# Substitutions in a helical minibinder against a DUF2380 protein

The target is a DUF2380 domain-containing protein from Pseudomonadota, and the binder is a 70-residue helical minibinder.

Target sequence: MNSVYSFLRYALIVMLLGPLPAFNASAADMSIAVLDFELNDLTLNLTANPVNPDEVERTSQIKSLLQQALLARGGYKIVEVAPKSQDQANGAFGYIYDHHDVAADLGRSVGADWIVVGRVHKGSFLFVYLKAQLINTKTKQVVGLYSVEVKGQQKKLTPKGVDHLAEQINDTIRHTPNVAPAEK

Starting binder sequence: SLSEEERAEIRRQMREVSRQYNQLKRDYIREDQRLEAEGNEEGKERVYDLSAEQALALAEAYQALKRRLQ

The two are predicted to dock like this:
Amino acid sequence: MNSVYSFLRYALIVMLLGPLPAFNASAADMSIAVLDFELNDLTLNLTANPVNPDEVERTSQIKSLLQQALLARGGYKIVEVAPKSQDQANGAFGYIYDHHDVAADLGRSVGADWIVVGRVHKGSFLFVYLKAQLINTKTKQVVGLYSVEVKGQQKKLTPKGVDHLAEQINDTIRHTPNVAPAEK
Amino acid sequence: SLSEEERAEIRRQMREVSRQYNQLKRDYIREDQRLEAEGNEEGKERVYDLSAEQALALAEAYQALKRRLQ
């Protein structure tokens, strides 16, 4: 009487190889890329002055500040997009911000589940808006739109505004139903 | 499609918007300093909100005029 079931042994091996990604996904950090923010200064030509270097410097610091604020909340893994890759994808000012599929492709190319695309929108001498989009890189959908006002002319208020932006992004990822792509 | 006369009028309007924006900035600084000296925090907040709304409107108007010249 033949009782050899070698077929069953191969089926078990295949099943064991499949579950490992699920365990990693349940324990995996939320991978997020943050692009360099772009300065949209509506006041540039109003004063007959060149680009304001203080606003350029403020804008240049936002990526690092946002990455740090996200890390401080726990569970995030920052994935870097090379500046050259961002420059190549950005055909003109604000192109990536206006083309969320391009942003999603950039994030996917570096293994990020989410990507943040942002700009500093300077509308007056009194304030800026930190504007950002949170994009799911797999679905290519914008899952969050944010606008945080930073009052005053003082650089010291920018870190607080970025922290508020990070809070809103974190709330979207963790607490909004149907917008937690890292969970599945 | 814009004549030279139309372009000149747009540039005149842009200079006027720029003048108003810079006057608004000077007026804000003066009023904010006065209200600070009085300890009037409610007044400072109101002047800020009004000035910010006006400054944004002027900046957007300037950019709209600039786009017409392109």

The site examined here draws on three stretches of the target: a helix and loop from Thr43 to Asn49, a short loop with its flanking strand residues from Ser124 to Phe127, and a largely polar segment from Lys151 to Lys156. All structures are predicted, and every change in binding is computed from them rather than measured.

## The middle of the binder's helices

Under Q23K, in helix 1 of the binder, predicted affinity for the target holds about steady. The substitution replaces a neutral amide with a positively charged side chain, but neither the starting design nor the variant can be placed reliably on the target, so there are no contacts to compare. The starting design remains the best design so far.

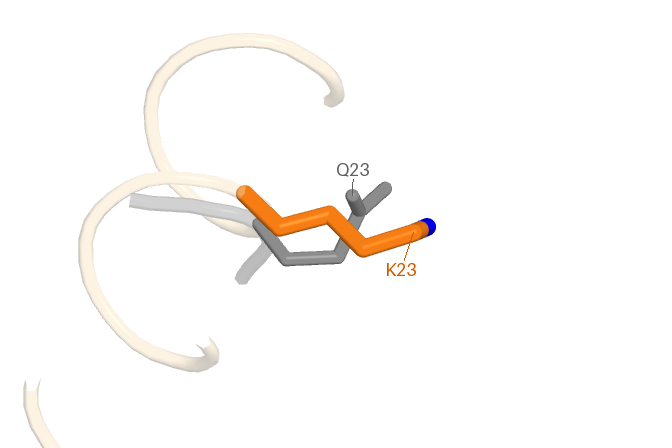
Close-up of Q23K, with the old side chain in gray and the new one in orange; target residues are blue in these close-ups, but none is near enough to be drawn here. The close-ups each come from a single predicted structure, whose polar contacts are dashed; the text counts only contacts that most of the models share.

Against the starting design, the A55E variant wins on predicted affinity by a wide margin. With alanine at this helix 2 position, the binder has no dependable placement. Glu55 hydrogen-bonds to the target's Ser124 and to the backbone of Phe125, and it rests against both residues. A likely explanation is that the carboxylate reaches hydrogen-bond donors that a methyl group cannot use, fixing the helix beside this loop. A55E is carried forward.

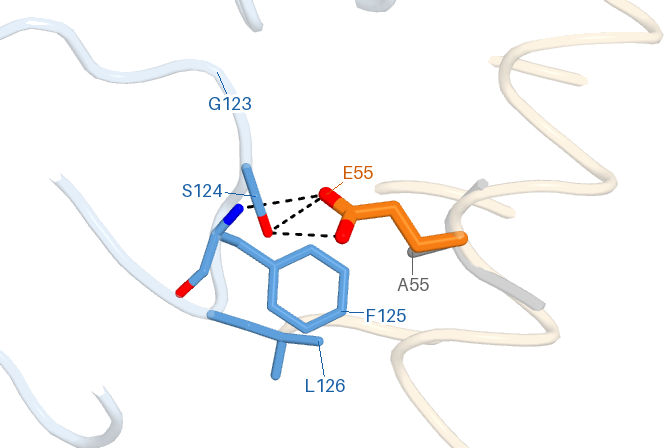
A55E beside target residues Gly123, Ser124, Phe125 and Leu126, with the old binder laid onto the new pose.

After E55F, the computed affinity is far lower than that of the best design so far. The variant gives up the glutamate that bonds to the target's Ser124 and Phe125, and it no longer settles into a defined position. Phenylalanine offers ample nonpolar surface but cannot replace those hydrogen bonds, which suggests that bulk alone is insufficient here. Glu55 stays.

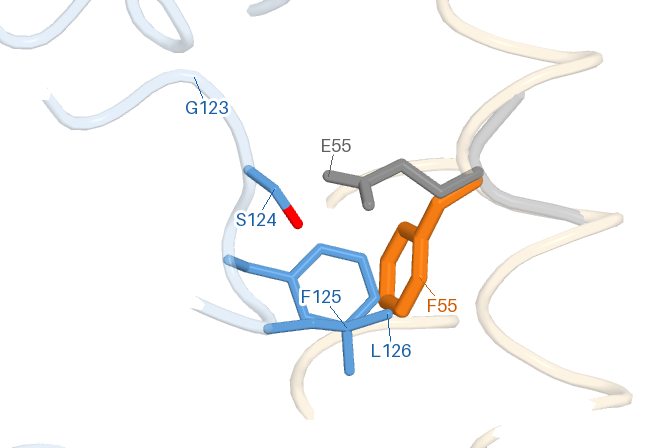
E55F laid onto the earlier design's pose, with target residues Gly123 through Leu126.

Predicted binding after the combined substitutions S18T, E36N, Y48W and E55L deteriorates sharply. In the best design so far, the binder's Ser18 touches target Thr47, Glu36 forms a salt bridge with target Lys156, Tyr48 lies against target Leu126 and Lys151, and Glu55 bonds to target Ser124 and Phe125. The variant has no reliable binding geometry. Leucine, like phenylalanine, cannot make the hydrogen bonds of Glu55 and is a plausible contributor, but the four effects cannot be separated. None of the substitutions is kept.

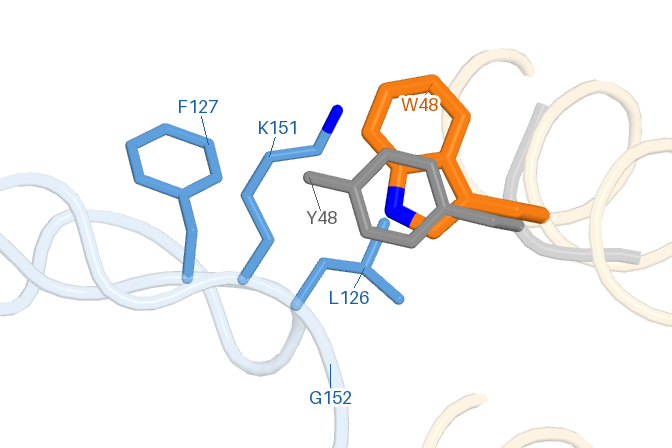
Y48W near target residues Leu126, Phe127, Lys151 and Gly152, with the variant laid onto the earlier design's pose.

With L24Y, the modelled association with the target weakens. Leu24, in helix 1, sits against the ring of the target's Phe125, whereas Tyr24 makes no consistent contact with the target. The longer, more rigid tyrosine apparently fails to fit where the branched leucine does, so a larger side chain ends up providing less hydrophobic contact. Leu24 is retained.

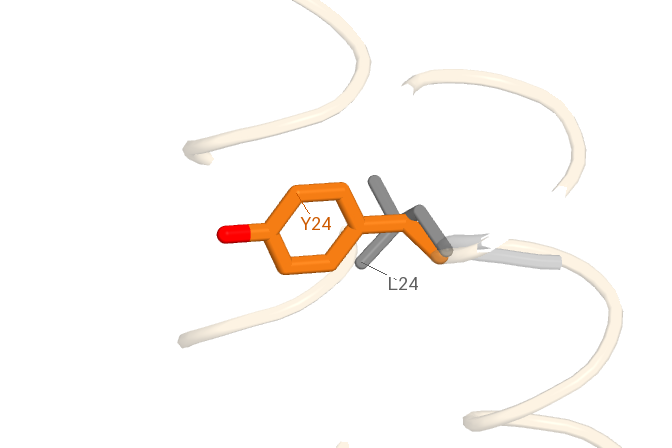
L24Y with the old binder laid onto the new pose and no target residue close enough to be drawn.

## From the turn between the helices toward the centre

E36K is predicted to make little or no difference to binding. Glu36, near the end of helix 1, pairs with the target's Lys156, while Lys36 finds no lasting partner. Reversing the charge in a salt bridge might seem costly, but exposed ion pairs often contribute little, and a flexible lysine can turn toward solvent. This bridge therefore appears dispensable in this design. With no gain from the change, the best design so far keeps Glu36.

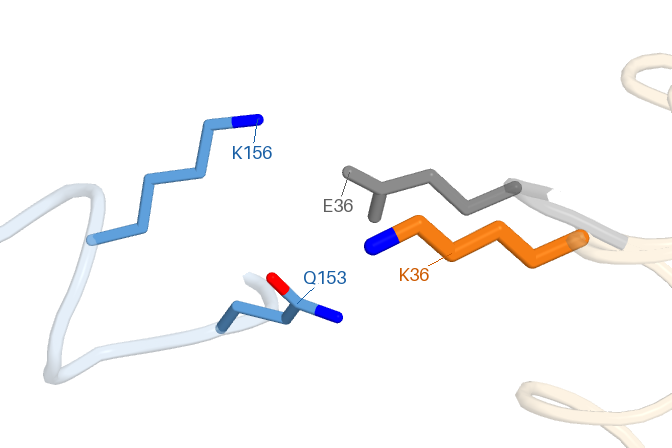
E36K with target residues Gln153 and Lys156.

Under Y48K, predicted affinity drops steeply. Tyr48, early in helix 2, is in contact with the target's Leu126 and Lys151, and with lysine in its place the binder cannot be positioned with confidence. An aromatic ring can cover both a leucine and the aliphatic stem of a lysine. The substitution removes that broad surface and puts a positive charge near target Lys151, and either change could account for the loss. Tyr48 stays.

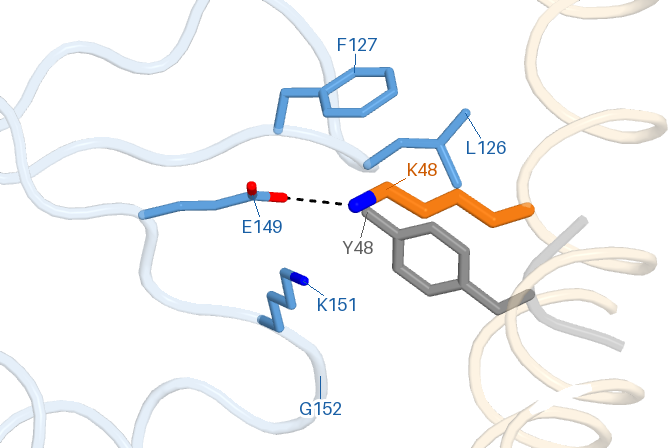
Y48K with target residues Leu126, Phe127, Glu149, Lys151 and Gly152.

Against the best design so far, the Y28I variant loses heavily on computed affinity. Tyr28 extends from helix 1 onto the target's Phe125 and Leu126, and the isoleucine variant lacks a well-defined complex. Since isoleucine is also hydrophobic, the position seems to need something more specific, such as the reach and flat face of a ring that can span both loop residues. The substitution is discarded.

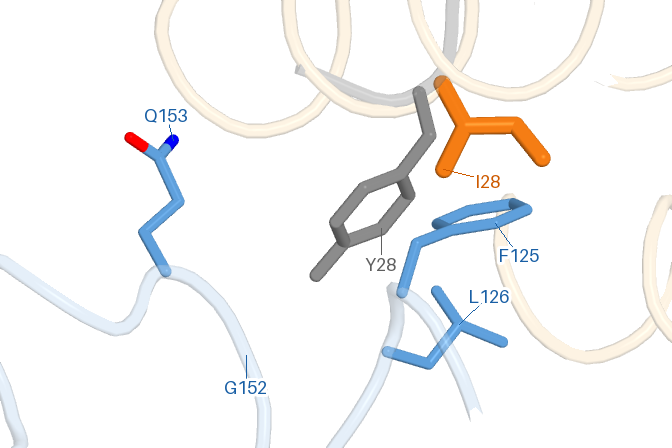
Y28I laid onto the earlier design's pose, with target residues Phe125, Leu126, Gly152 and Gln153.

## Across the target's loops

After K25E, in helix 1, the predicted affinity is higher. Both lysine and glutamate lean on the target's Phe125, so the local contact does not explain the gain. The differences appear elsewhere: the binder's Ser18 now touches target Ala48 and hydrogen-bonds to its backbone, and the binder's Tyr62 gains a hydrogen bond to the backbone of target Thr47. The charge reversal may help the binder seat itself against that loop. K25E joins A55E in the best design so far.

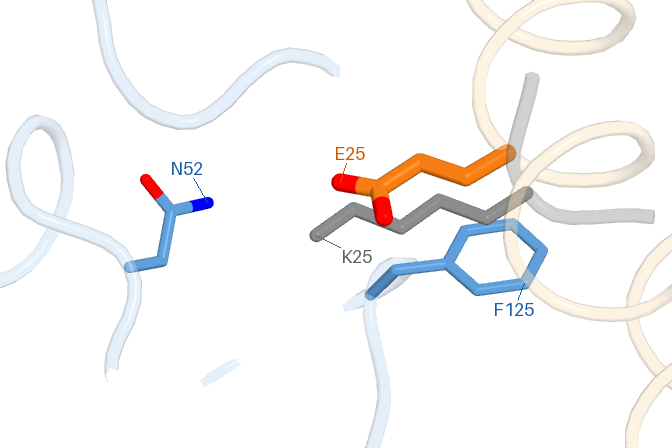
K25E with target residues Asn52 and Phe125.

Modelled binding after N22H, Q33L, E36R and Y48T together deteriorates greatly. Beforehand, the binder's Asn22 and Gln33 hydrogen-bond to target Asn49 and Gln153 respectively, Glu36 pairs with target Lys156, and Tyr48 covers target Leu126 and Lys151. Afterward, no trustworthy placement emerges. Removal of the ring at position 48 recalls Y48K, but several polar contacts are altered at the same time, so no single substitution can be blamed. All four are dropped.

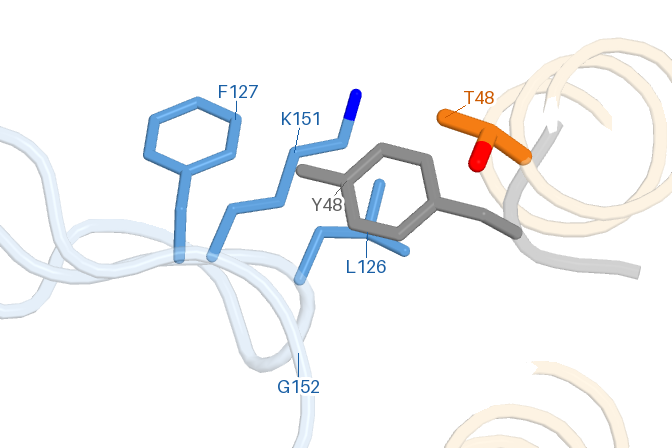
Y48T with target residues Leu126, Phe127, Lys151 and Gly152.

With Y62F, the predicted association improves. Tyr62, late in helix 2, lies along the target's Leu46, Thr47 and Ala48 and hydrogen-bonds to the backbone of the latter two. Phe62 keeps the packing without the hydrogen bonds, and the binder's Ser18 also stops packing against target Ala48. The contacts alone do not account for a gain. One possibility is that the ring does the useful work, while the hydroxyl's bonds fail to repay the cost of removing it from water. Y62F is carried forward.

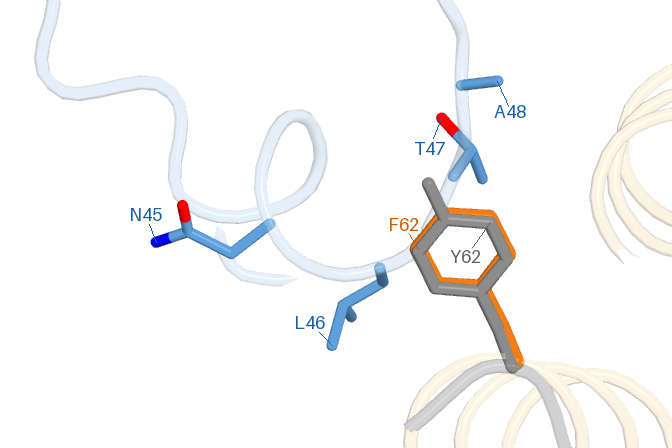
Y62F with target residues Asn45, Leu46, Thr47 and Ala48.

E36Y is expected to impair binding severely. The salt bridge to target Lys156 gives way to contact between Tyr36 and target Gln154, and the surrounding interface rearranges. The binder's Asp32 and Gln33 lose their hydrogen bonds to target Gln153, with Asp32 bonding to Gln154 instead. The binder's Tyr28 leaves target Gly152 and, along with Ile29, presses against Gln153. Because E36K also breaks the salt bridge at no evident cost, the damage more likely comes from this rearrangement around a bulky ring. Glu36 is retained.

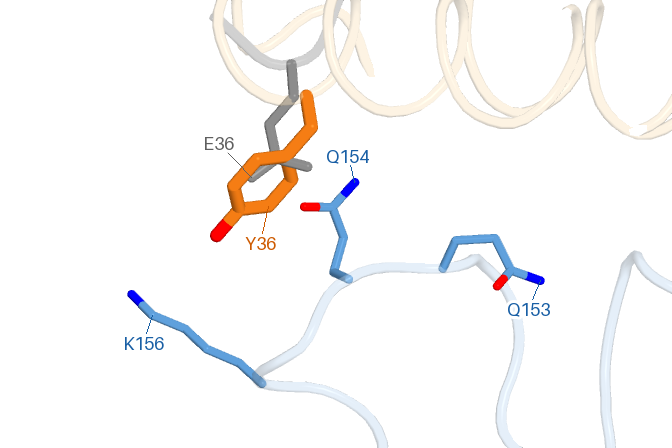
E36Y with target residues Gln153, Gln154 and Lys156.

Under E25K, which restores the starting residue, computed affinity goes down. Either side chain touches the target's Phe125, and the binder's Ser18 regains its packing against target Ala48. That packing has now accompanied both a gain and a loss, so it is unlikely to be decisive. Glutamate is favored over lysine with either tyrosine or phenylalanine at binder position 62, which suggests a charge preference, although no salt bridge accounts for it. Glu25 stays.

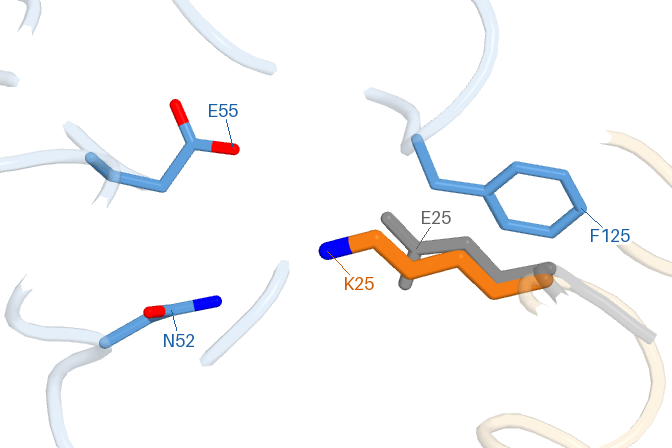
E25K with the target's Asn52, Glu55 and Phe125.

## Around target Gln153, Leu46 and Phe125

Against the best design so far, the variant combining I29Y, Q33D, Q54H and Q63H wins on predicted affinity. In helix 1, Ile29 only grazes the target's Gln153, whereas Tyr29 rests against it. Asp33 preserves the hydrogen bond that Gln33 makes to Gln153 and adds a salt bridge with target Lys156. In helix 2, position 54 has no persistent target contact as either residue, and His63 stays against target Leu46 but lacks the glutamine's hydrogen bond to the backbone of target Asn45. The binder's Tyr21 also gains contact with Leu46.

The added packing and charge pairing at positions 29 and 33 offer a reasonable explanation, but no variant isolates either one. All four substitutions are carried forward.

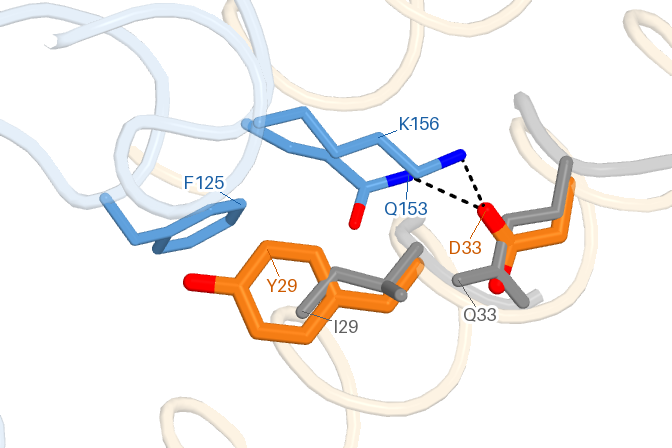
Q33D and I29Y with target residues Phe125, Gln153 and Lys156.

After E25L, the modelled affinity is lower. Leucine might look like a natural neighbor for the target's Phe125, and it does touch the ring, but so does glutamate, leaving the contacts uninformative. Since both a positive and a nonpolar side chain fall short, the negative charge itself may be useful, perhaps through longer-range electrostatics or an effect on the binder's own helix. Glu25 is kept.

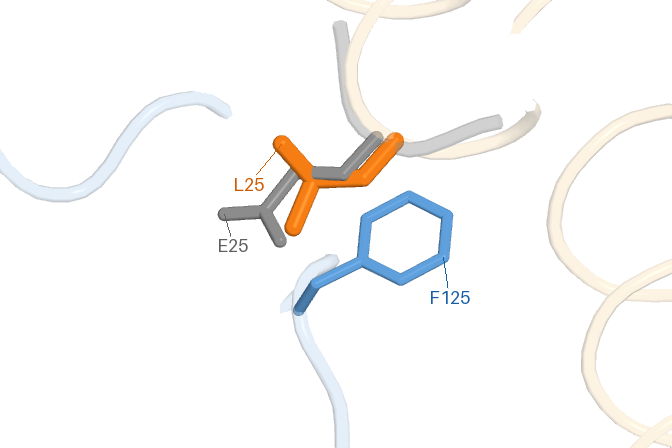
E25L with target residue Phe125.

Predicted binding after E55Y deteriorates. In the best design so far, the binder's Glu55 hydrogen-bonds to target Ser124 and lies against Ser124 and Phe125. Tyr55 instead bonds to the backbone of target Gly123 and contacts Ser124 and Leu126. The binder's Tyr21 trades its contact with target Leu46 for a hydrogen bond to the Phe125 backbone, and Tyr48 gains contact with target Gly152.

The hydroxyl seems to offer only a partial replacement for the carboxylate. The loss is smaller than with E55F, which fits a need for hydrogen bonding here, although the two variants are made in different backgrounds. Glu55 is retained.

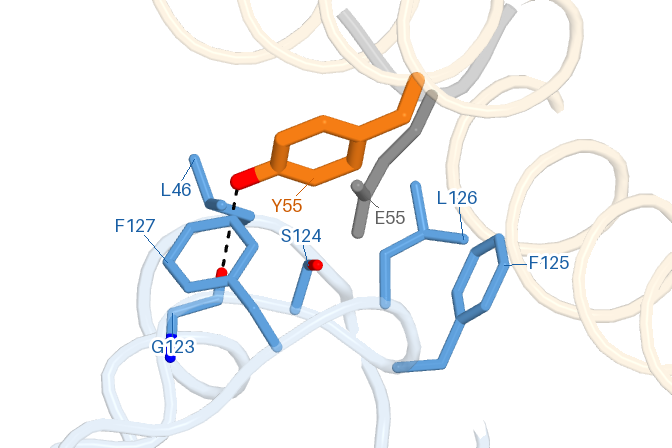
E55Y with target residues Leu46 and Gly123 through Phe127.

## The interface as a whole

The best design overall carries K25E, I29Y, Q33D, Q54H, A55E, Y62F and Q63H. It is predicted to bind far better than the starting design, and its interface is modelled with confidence.

Final binder sequence: SLSEEERAEIRRQMREVSRQYNQLERDYYREDDRLEAEGNEEGKERVYDLSAEHELALAEAFHALKRRLQ

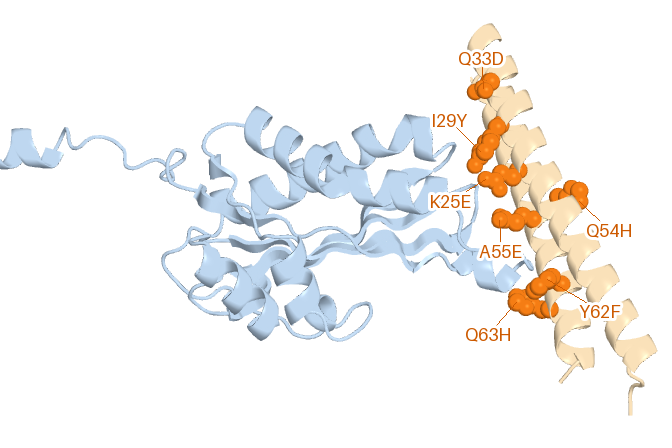
The whole final complex, with the target in pale blue, the binder in pale orange and the side chains that differ from the start as orange spheres.

The predictions favor a binder that surrounds the target's Phe125 and Leu126 with well-fitted nonpolar surface and secures the adjacent Ser124 with a hydrogen bond. The binder's Tyr21, Leu24, Tyr28, Tyr48 and Ser51 supply packing there, and single substitutions support leucine at 24 and tyrosine at 28 and 48. Glutamate at 55 supplies the hydrogen bond and is the one change that first gives the complex a defined geometry. Glutamate is also preferred at 25, for reasons the contacts leave open.

On one flank, the target's Asn45 to Ala48 stretch is better served by phenylalanine than tyrosine at binder position 62. The binder's Ser18, Ala59 and His63 add contacts there, and Asn22 bonds to target Asn49. On the other flank, the target's Gln153 and Lys156 are met by Tyr29 and the acidic Asp32, Asp33 and Glu36, although the evidence for 29 and 33 comes from a combined variant and the salt bridge from 36 appears optional.

The predictions argue against alanine or an aromatic residue at binder position 55, tyrosine at 24 or 36, lysine or leucine at 25, and loss of the ring at 28 or 48. Extra bulk or hydrophobicity is no general route to better predicted binding at this site, where each side chain has to match the shape and polarity of the patch it faces.